# Mutations in a minibinder against Immunity protein 10

The starting design is an 80-residue helical minibinder that lays its third helix across the strands and neighboring loops of its target, Immunity protein 10 from Pseudomonadota. All structures and verdicts on binding here come from computation, and none from experiment.

Target sequence: MDLHVTVSASEFDEHYEMALVYCFDQAKNYCFSLTRFPDSEEIEIMVHDQLNHRVNDLRVDLNFNSIDVALSNEVSKNLDGHASYSIVFNPSETDINELDKAFKKIFEGKSGFKNKTTN

Starting binder: MLEKFKKFVKEIAELAAKAAAHGFTALFKEVHKLYYTTVDVRDNLAELTQFEKSRHLMGFFAALEFLQEKFERLVAEQAQ

This is the structural model for those sequences.
């Protein structure tokens, strides 16, 4: 699924007390988000209209202008059936350092995240 | 959008009442904080962009789900 998004990311959001990356495509009215609570070993994926699923890990690549996500077929079936996302964001409107910190917190102790901007 | 936030306020208040009735003081404090955050957002919706509203909906849903699960775990522990 191809998304063109505004991104909000926090290593620790003070309102919800969790690490989050939230991506919203206004034209499609579609969101993709990852969250993790400090005392949880699971990452929660939430898409579209509050369809959610918890996983131990998933594949996420951070590029300069995009986030690439790969889900297993099992995970995609527990959501809305999309097994991959190409999430394009505007780098001039996105704090990429904060986005990287949020991903690193969400994937703490896991191997599914790679920041490809620092090759 | 307002109707979704009104619904969350009602559900959070219900969870707060349950936590209080069971004597789950620490959980009550967490739910009470979320309640006031949700009320503040509901009452200031006109000052928020569509993006901010949608992000708050995601955050409230995730936080409420987490606190409801914590409540259920505490009830199960109390029954043992």
């Amino acid at each position: 699924m191809d998304l063109h998004v505004t991104v909000s990311a926090s290593e620790f959001d003070e309102h919800y007390e969790m690490a989050l990356v939230y991506c919203f495509d206004q034209a499609k009215n579609y969101c993709f988000s990852l969250t993790r609570f400090p005392d949880s070993e699971e990452i929660e994926i939430m898409v579209h209209d509050q369809l959610n699923h918890r996983v131990n890990d998933l594949r996420v690549d951070l590029n300069f202008n995009s986030i690439d996500v790969a889900l297993s077929n099992e995970v995609s079936k527990n959501l809305d059936g999309h097994a991959s996302y190409s999430i394009v964001f505007n780098p001039s409107e996105t704090d990429i350092n904060e986005l990287d910190k949020a991903f690193k917190k969400i994937f703490e102790g896991k191997s599914g995240f790679k920041n490809k901007t620092t090759n | 959008m307002l109707e979704k936030f009104k619904k969350f306020v009602k559900e959070i208040a219900e969870l707060a009442a349950k936590a209080a009735a069971h004597g789950f003081t620490a959980l009550f404090k967490e739910v009470h904080k979320l309640y006031y955050t949700t009320v503040d957002v509901r009452d200031n919706l006109a000052e928020l962009t569509q993006f901010e509203k949608s992000r708050h909906l995601m955050g409230f849903f995730a936080a409420l789900e987490f606190l409801q699960e914590k409540f259920e775990r505490l009830v199960a522990e109390q029954a043992q």

At one end of helix 3, binder F51 rests on target T6, S8, Y22 and F24. Midway along, binder M58 and F61 meet target M46, while binder H56 and F60 engage the target's loop residue Y16. The far end faces target F37, D39, E44 and R54, and helix 2 reaches target H15 and E17. Each mutant is made from and compared with the parent, the best design up to that point.

1. What does F51W do in helix 3? It is predicted to be strongly deleterious. The phenylalanine lies against target T6, S8, Y22 and F24, whereas the mutant cannot be placed reliably on the target. The larger indole may fit this patch of strands poorly.

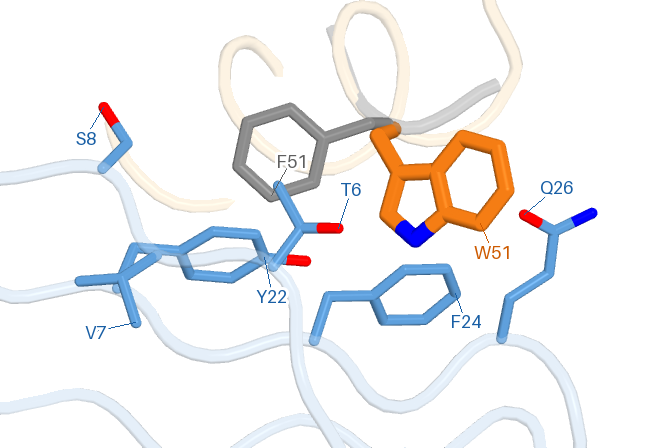
F51W is overlaid on the parent's pose, with the old side chain gray, the new one orange, and target T6, V7, S8, Y22, F24 and Q26 blue. In every panel, a dashed line is a polar contact in that particular model; the text follows the consensus of the predictions, so the two can differ.

2. How does the binder fare with K4A in helix 1 and E69G in helix 3? The pair is predicted to be deleterious. In the parent, K4 grazes target D49 and E69 forms a salt bridge with target R54; the mutant has no dependable pose. Glycine may destabilize the helix, but the effects of the two mutations cannot be separated.

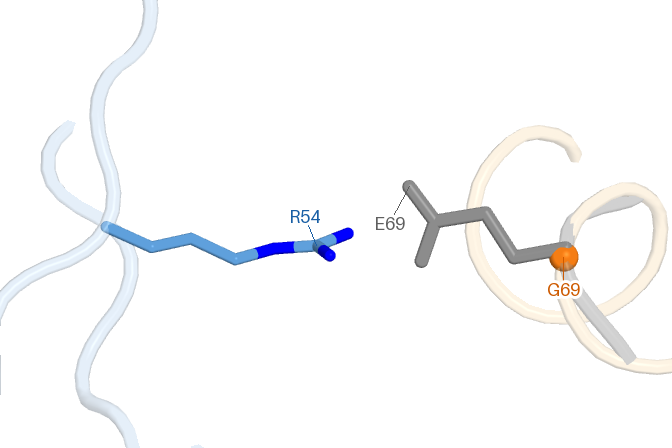
E69G is superimposed on the parent's pose beside target R54.

3. Does reversing a charge in helix 1 with K7E matter? The change is predicted to be neutral, and the parent stays. Neither side chain keeps a steady contact with the target, which probably explains the tolerance.

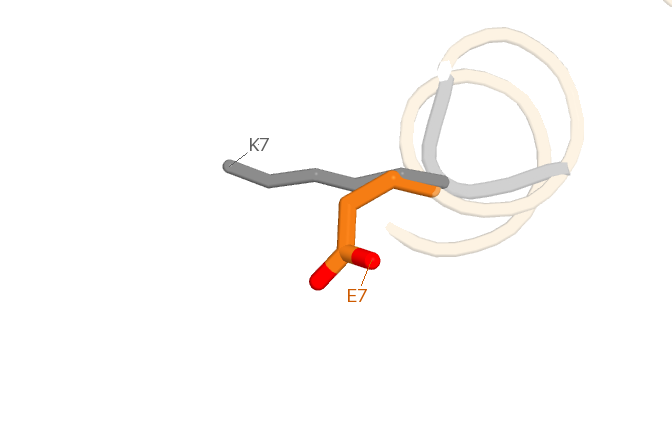
K7E is shown with no target residue near enough to draw.

4. What follows from G59Y in helix 3? A deleterious effect is predicted. The glycine only brushes target Y16 and M18, and with tyrosine the binder's placement becomes uncertain. The helix may run too close to the target here to accommodate a ring.

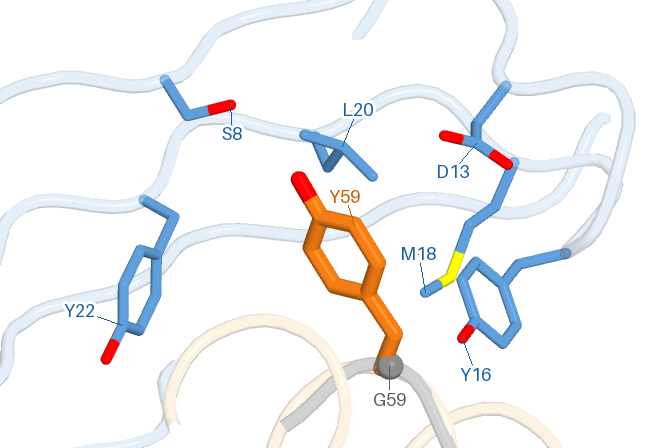
G59Y appears among target S8, D13, Y16, M18, L20 and Y22.

5. What about H56V, in the same helix? This mutation is predicted to be strongly deleterious. Histidine hydrogen-bonds to target Y16, and no trustworthy pose emerges with valine. Its short, branched side chain cannot make that bond, a plausible reason for the drop.

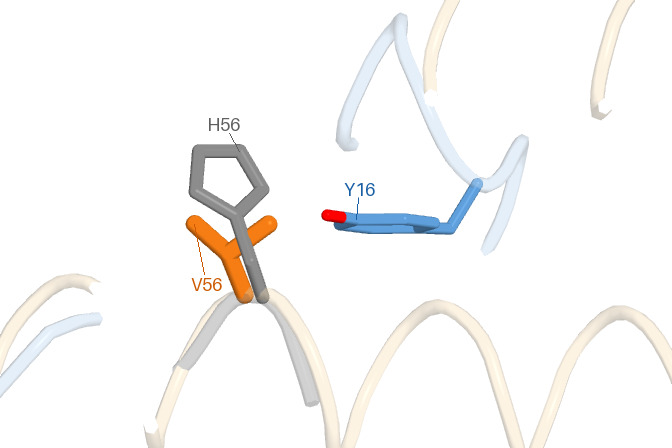
H56V is laid onto the parent's pose next to target Y16.

6. What happens when L34N in helix 2 accompanies F51I? Together they are predicted to be deleterious. Binder L34 lightly touches target H15 and Y16, and binder F51 covers the patch around target Y22 and F24, but the mutant's contacts are uncertain. Isoleucine may be a poor substitute for a flat ring, although the asparagine could also contribute.

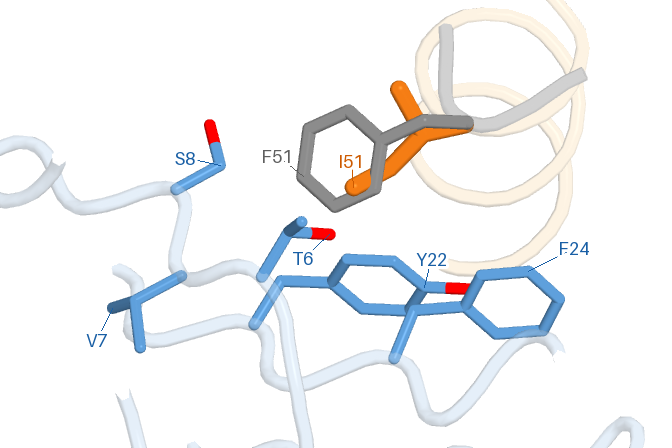
F51I is shown against target T6, V7, S8, Y22 and F24.

7. How does E69K compare with the parent? It is predicted to be neutral and is not kept. The salt bridge to target R54 gives way to a lysine that lies against that arginine despite their like charges. The bridge thus seems dispensable, so its loss alone is unlikely to explain mutant 2.

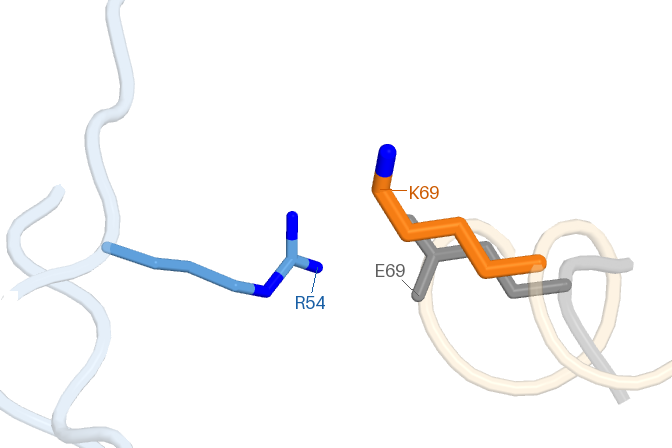
E69K is drawn beside target R54.

8. What is the effect of M58T, midway along helix 3? The prediction is neutral, so methionine stays. Both side chains pack against target Y22 and M46, suggesting that a smaller residue can supply the contact needed here.

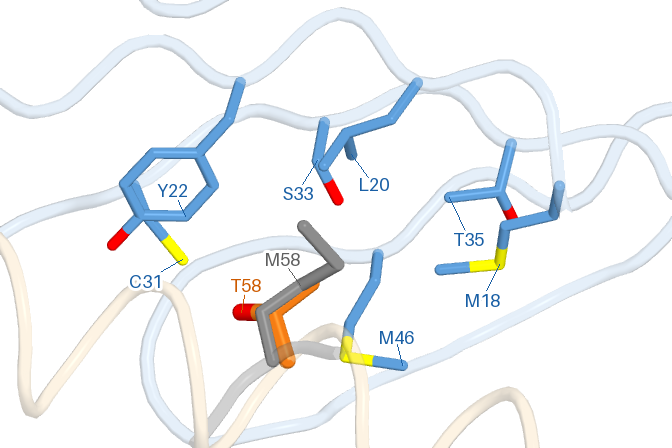
M58T faces target M18, L20, Y22, C31, S33, T35 and M46.

9. What does A62L do, one turn further on? It is predicted to be beneficial, and the mutant becomes the parent. Alanine reaches only target M18, while leucine also meets target T35, E44 and M46, apparently filling spare room with nonpolar surface. Elsewhere, binder L34 settles against target Y16, and binder L57 gains a backbone hydrogen bond to target Q50.

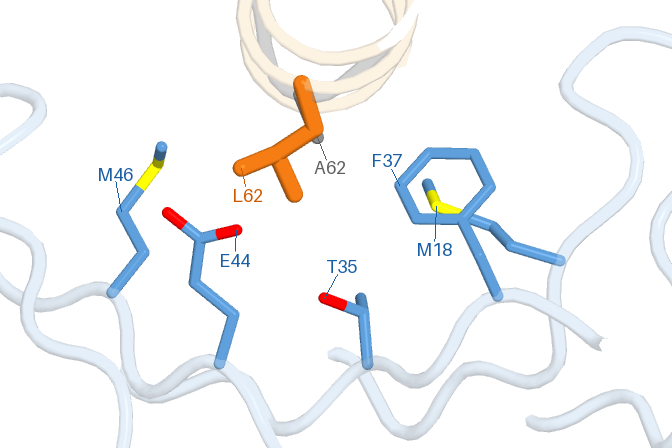
A62L is shown with target M18, T35, F37, E44 and M46.

10. How does R55Y in helix 3 turn out? It is predicted to be beneficial and is carried forward. Arginine forms a salt bridge with target D13, hydrogen-bonds to target S8, and lies against target S8, L20 and Y22. Tyrosine instead hydrogen-bonds to target D13 and H15 and packs against target D13, Y16 and Y22. A rigid ring with a polar tip seems well suited to this mix of aromatic and polar neighbors.

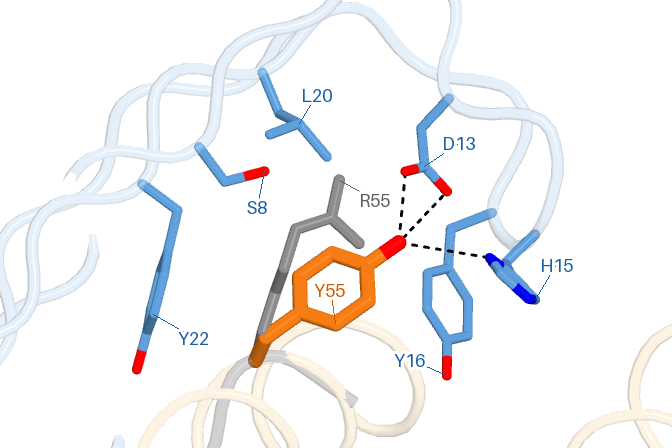
R55Y sits among target S8, D13, H15, Y16, L20 and Y22.

11. What comes of pairing F8W in helix 1 with T37K in helix 2? The combination is predicted to be deleterious. Tryptophan rests on target Q50, which phenylalanine scarcely reached, and binder K4 gains a hydrogen bond to the same residue. Binder position 37 trades packing on target Y16 for contact with target H15, including a hydrogen bond to its backbone. Meanwhile binder L34 leaves target Y16, and binder Y55 loses its bond to target H15. These losses at the loop may outweigh the gains, though neither mutation can be singled out.

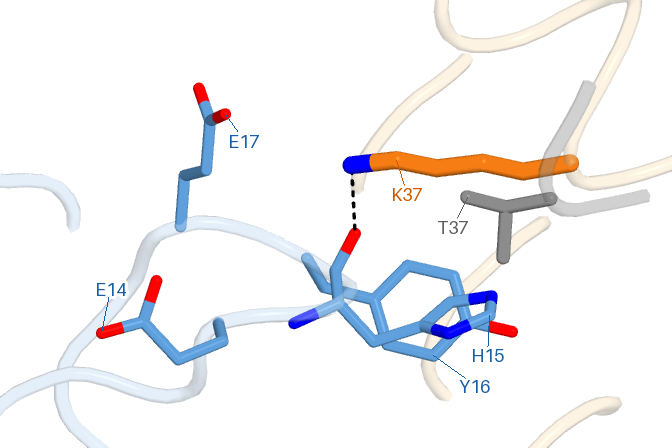
T37K is drawn alongside target E14, H15, Y16 and E17.

12. What do F60T and F66K do together in helix 3? They are predicted to be beneficial, and both enter the parent. Threonine replaces ring packing on target Y16 with a hydrogen bond. Lysine preserves the contact with target F37 and adds a salt bridge to target D39, while binder F61 loses touch with target N52. Either new polar interaction could account for the gain.

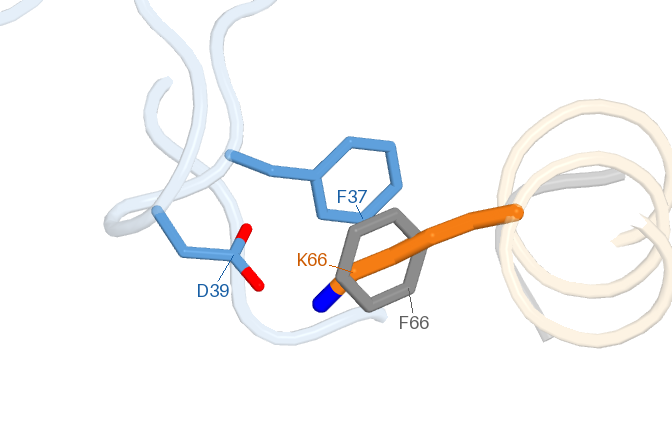
F66K appears with target F37 and D39.

13. Does T37I change the picture? Its effect is predicted to be neutral, and threonine remains. Isoleucine keeps the packing on target Y16 and extends it to target H15, and binder F61 regains target N52. The added contacts bring no evident advantage.

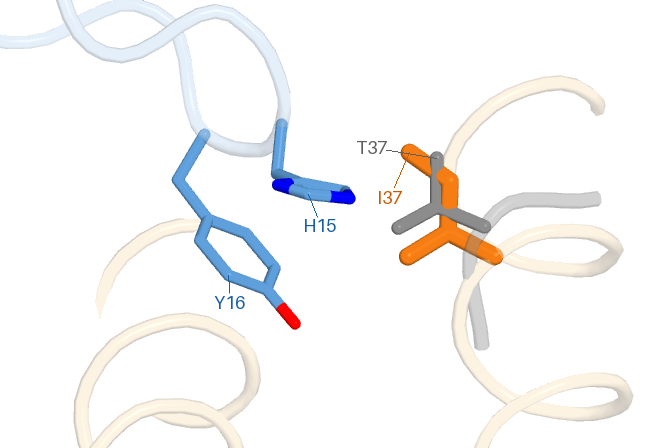
T37I is shown next to target H15 and Y16.

14. How does a mutant with F8L and G59S fare? These mutations are predicted to be strongly deleterious. Leucine gives up a faint contact with target Q50, while serine presses on target Y16, which glycine only skimmed. Binder Y55 gains target L20 but loses its packing on target D13 and its bond to target H15, and binder H56 also leaves that histidine. In helix 2, K33 bonds to the backbone of target E14, and binder E30 nears the like-charged target E17. A side chain at position 59 may displace the loop, although F8L could share responsibility.

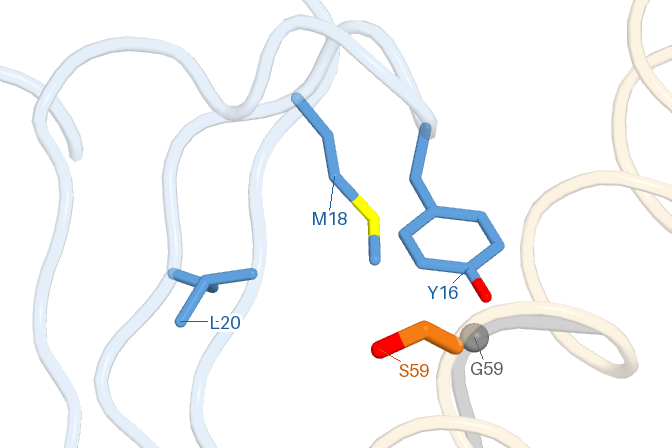
G59S is shown with target Y16, M18 and L20.

15. What results from K33L in helix 2 plus S54D in helix 3? The predicted effect is deleterious. Leucine forfeits the salt bridge to target E17. Serine hydrogen-bonds to target Y22 and rests on target F24, whereas aspartate makes only glancing contact with these and target N29. Binder F51 gains a backbone bond to target Y22, and binder F61 loses target Q50. Either lost polar interaction might explain the decline.

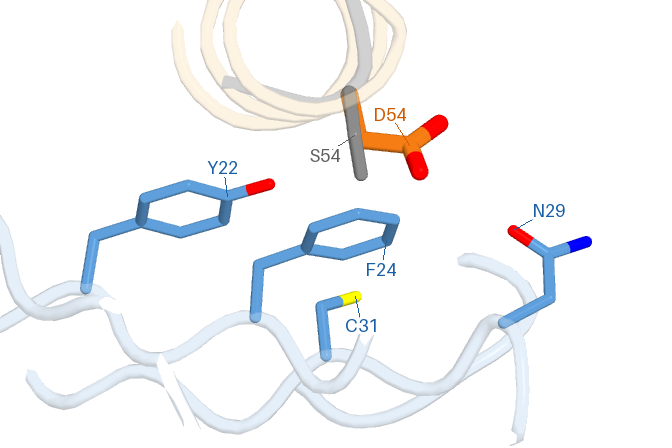
S54D is drawn near target Y22, F24, N29 and C31.

16. And V41I, in helix 2? It is predicted to be deleterious. Valine and isoleucine both hardly reach target Y16, so the local contacts do not explain the result. The effect may be indirect, since binder T37 loses its packing on target Y16 and binder Y55 its bond to target H15.

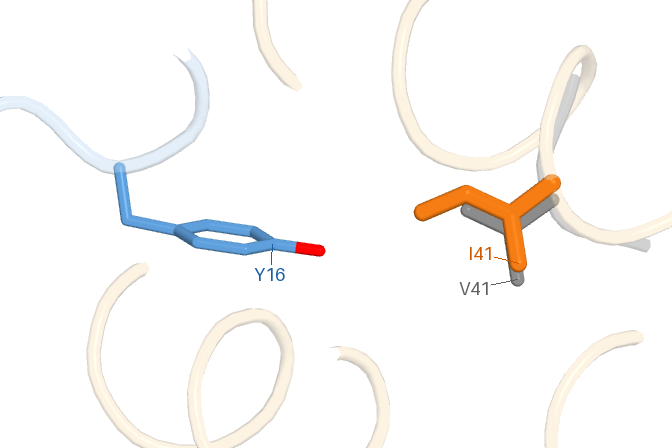
V41I appears beside target Y16.

17. Where do E65N and K66H, late in helix 3, leave the design? The pair is predicted to be beneficial, giving a new parent. Glutamate hydrogen-bonds to target N52 and pairs with target R54, but sits near the like-charged target E44; asparagine merely grazes target R54. Histidine keeps lysine's packing on target F37 and swaps the salt bridge with target D39 for a hydrogen bond. Binder K33 adds contacts with target E17 and the backbone of target E14, although binder E30 also approaches target E17. Relief of repulsion at target E44 may help, but neither mutation is tested alone.

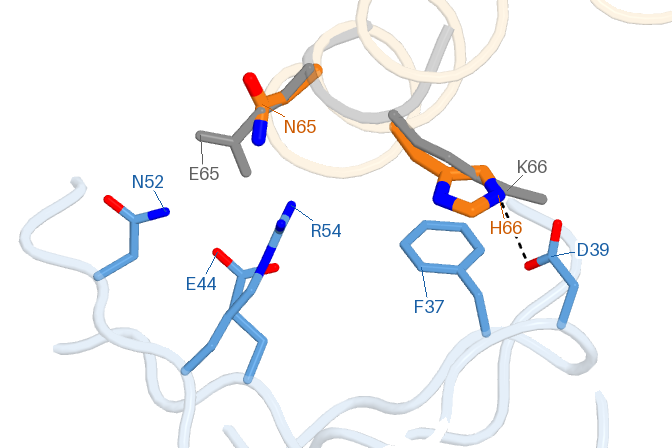
K66H and E65N are shown with target F37, D39, E44, N52 and R54.

18. What does G59W do to this parent? A strongly deleterious effect is predicted. Where glycine just brushes target Y16 and M18, tryptophan packs against both, along with target L20, Y22, S33 and T35. Binder M58 gains target C31 and binder Y55 gains target L20. However, Y55 loses its packing on target D13 and its bond to target H15, and binder S54 loses its backbone bond to target Y22. The ring probably wins its contacts by disturbing better ones nearby.

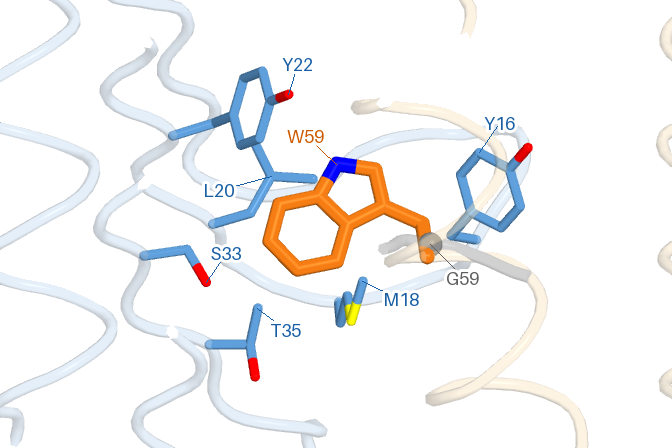
G59W lies among target Y16, M18, L20, Y22, S33 and T35.

19. How do H56L and N65Q work out? They are predicted to be strongly deleterious. Leucine still rests on target Y16 but lacks histidine's hydrogen bond to it and contact with target H15. Glutamine bonds to target E44, where asparagine only skimmed target R54. Binder R73 pairs with target D39 and binder Y55 trades target D13 for L20, while binder K33 and T37 lose their packing on target E17 and Y16, respectively. Given H56V, the missing histidine is the likelier cause, though this pair does not isolate it.

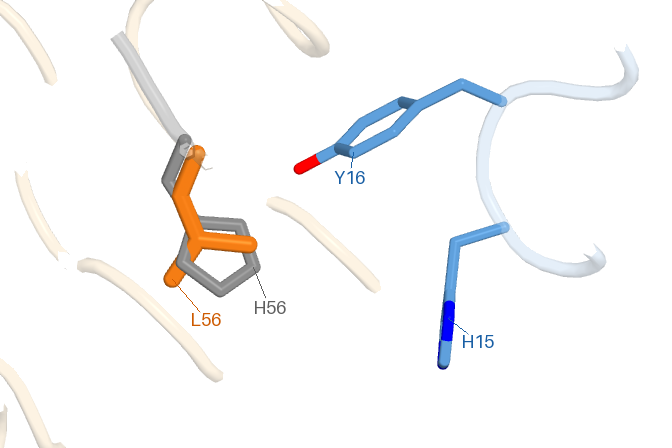
H56L is drawn with target H15 and Y16.

The best design overall is mutant 17, which carries R55Y, F60T, A62L, E65N and K66H. It is predicted to be far better than the start, and its interface is modelled with confidence.

Final binder: MLEKFKKFVKEIAELAAKAAAHGFTALFKEVHKLYYTTVDVRDNLAELTQFEKSYHLMGTFLALNHLQEKFERLVAEQAQ

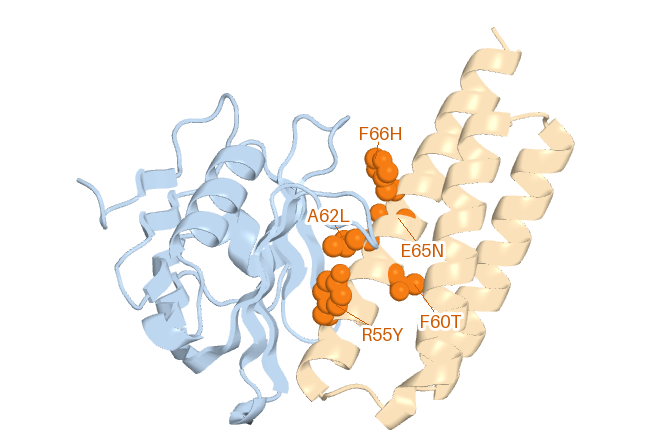
The whole final complex shows the target in pale blue and the binder in pale orange, with side chains that differ from the start as orange spheres.

Against this target, the predictions favor an interface carried by helix 3. Over the strands, they favor phenylalanine at binder position 51 and leucine at 62, which reaches target M18, T35, E44 and M46. At the target loop from D13 to M18, they favor rings that can also hydrogen-bond: tyrosine at binder position 55 and histidine at 56. Support for binder K33, S54, T60, N65 and H66 comes only from paired mutations, but points to polar side chains matched to their target neighbors. Binder positions 7, 37, 58 and 69 each tolerate at least one substitution.

The predictions disfavor tryptophan at binder position 51, aliphatic residues at 56, isoleucine at 41 and every replacement tried for glycine at 59. Added contact is best avoided when it costs the bond between binder Y55 and target H15, a loss shared by several mutants predicted to be deleterious.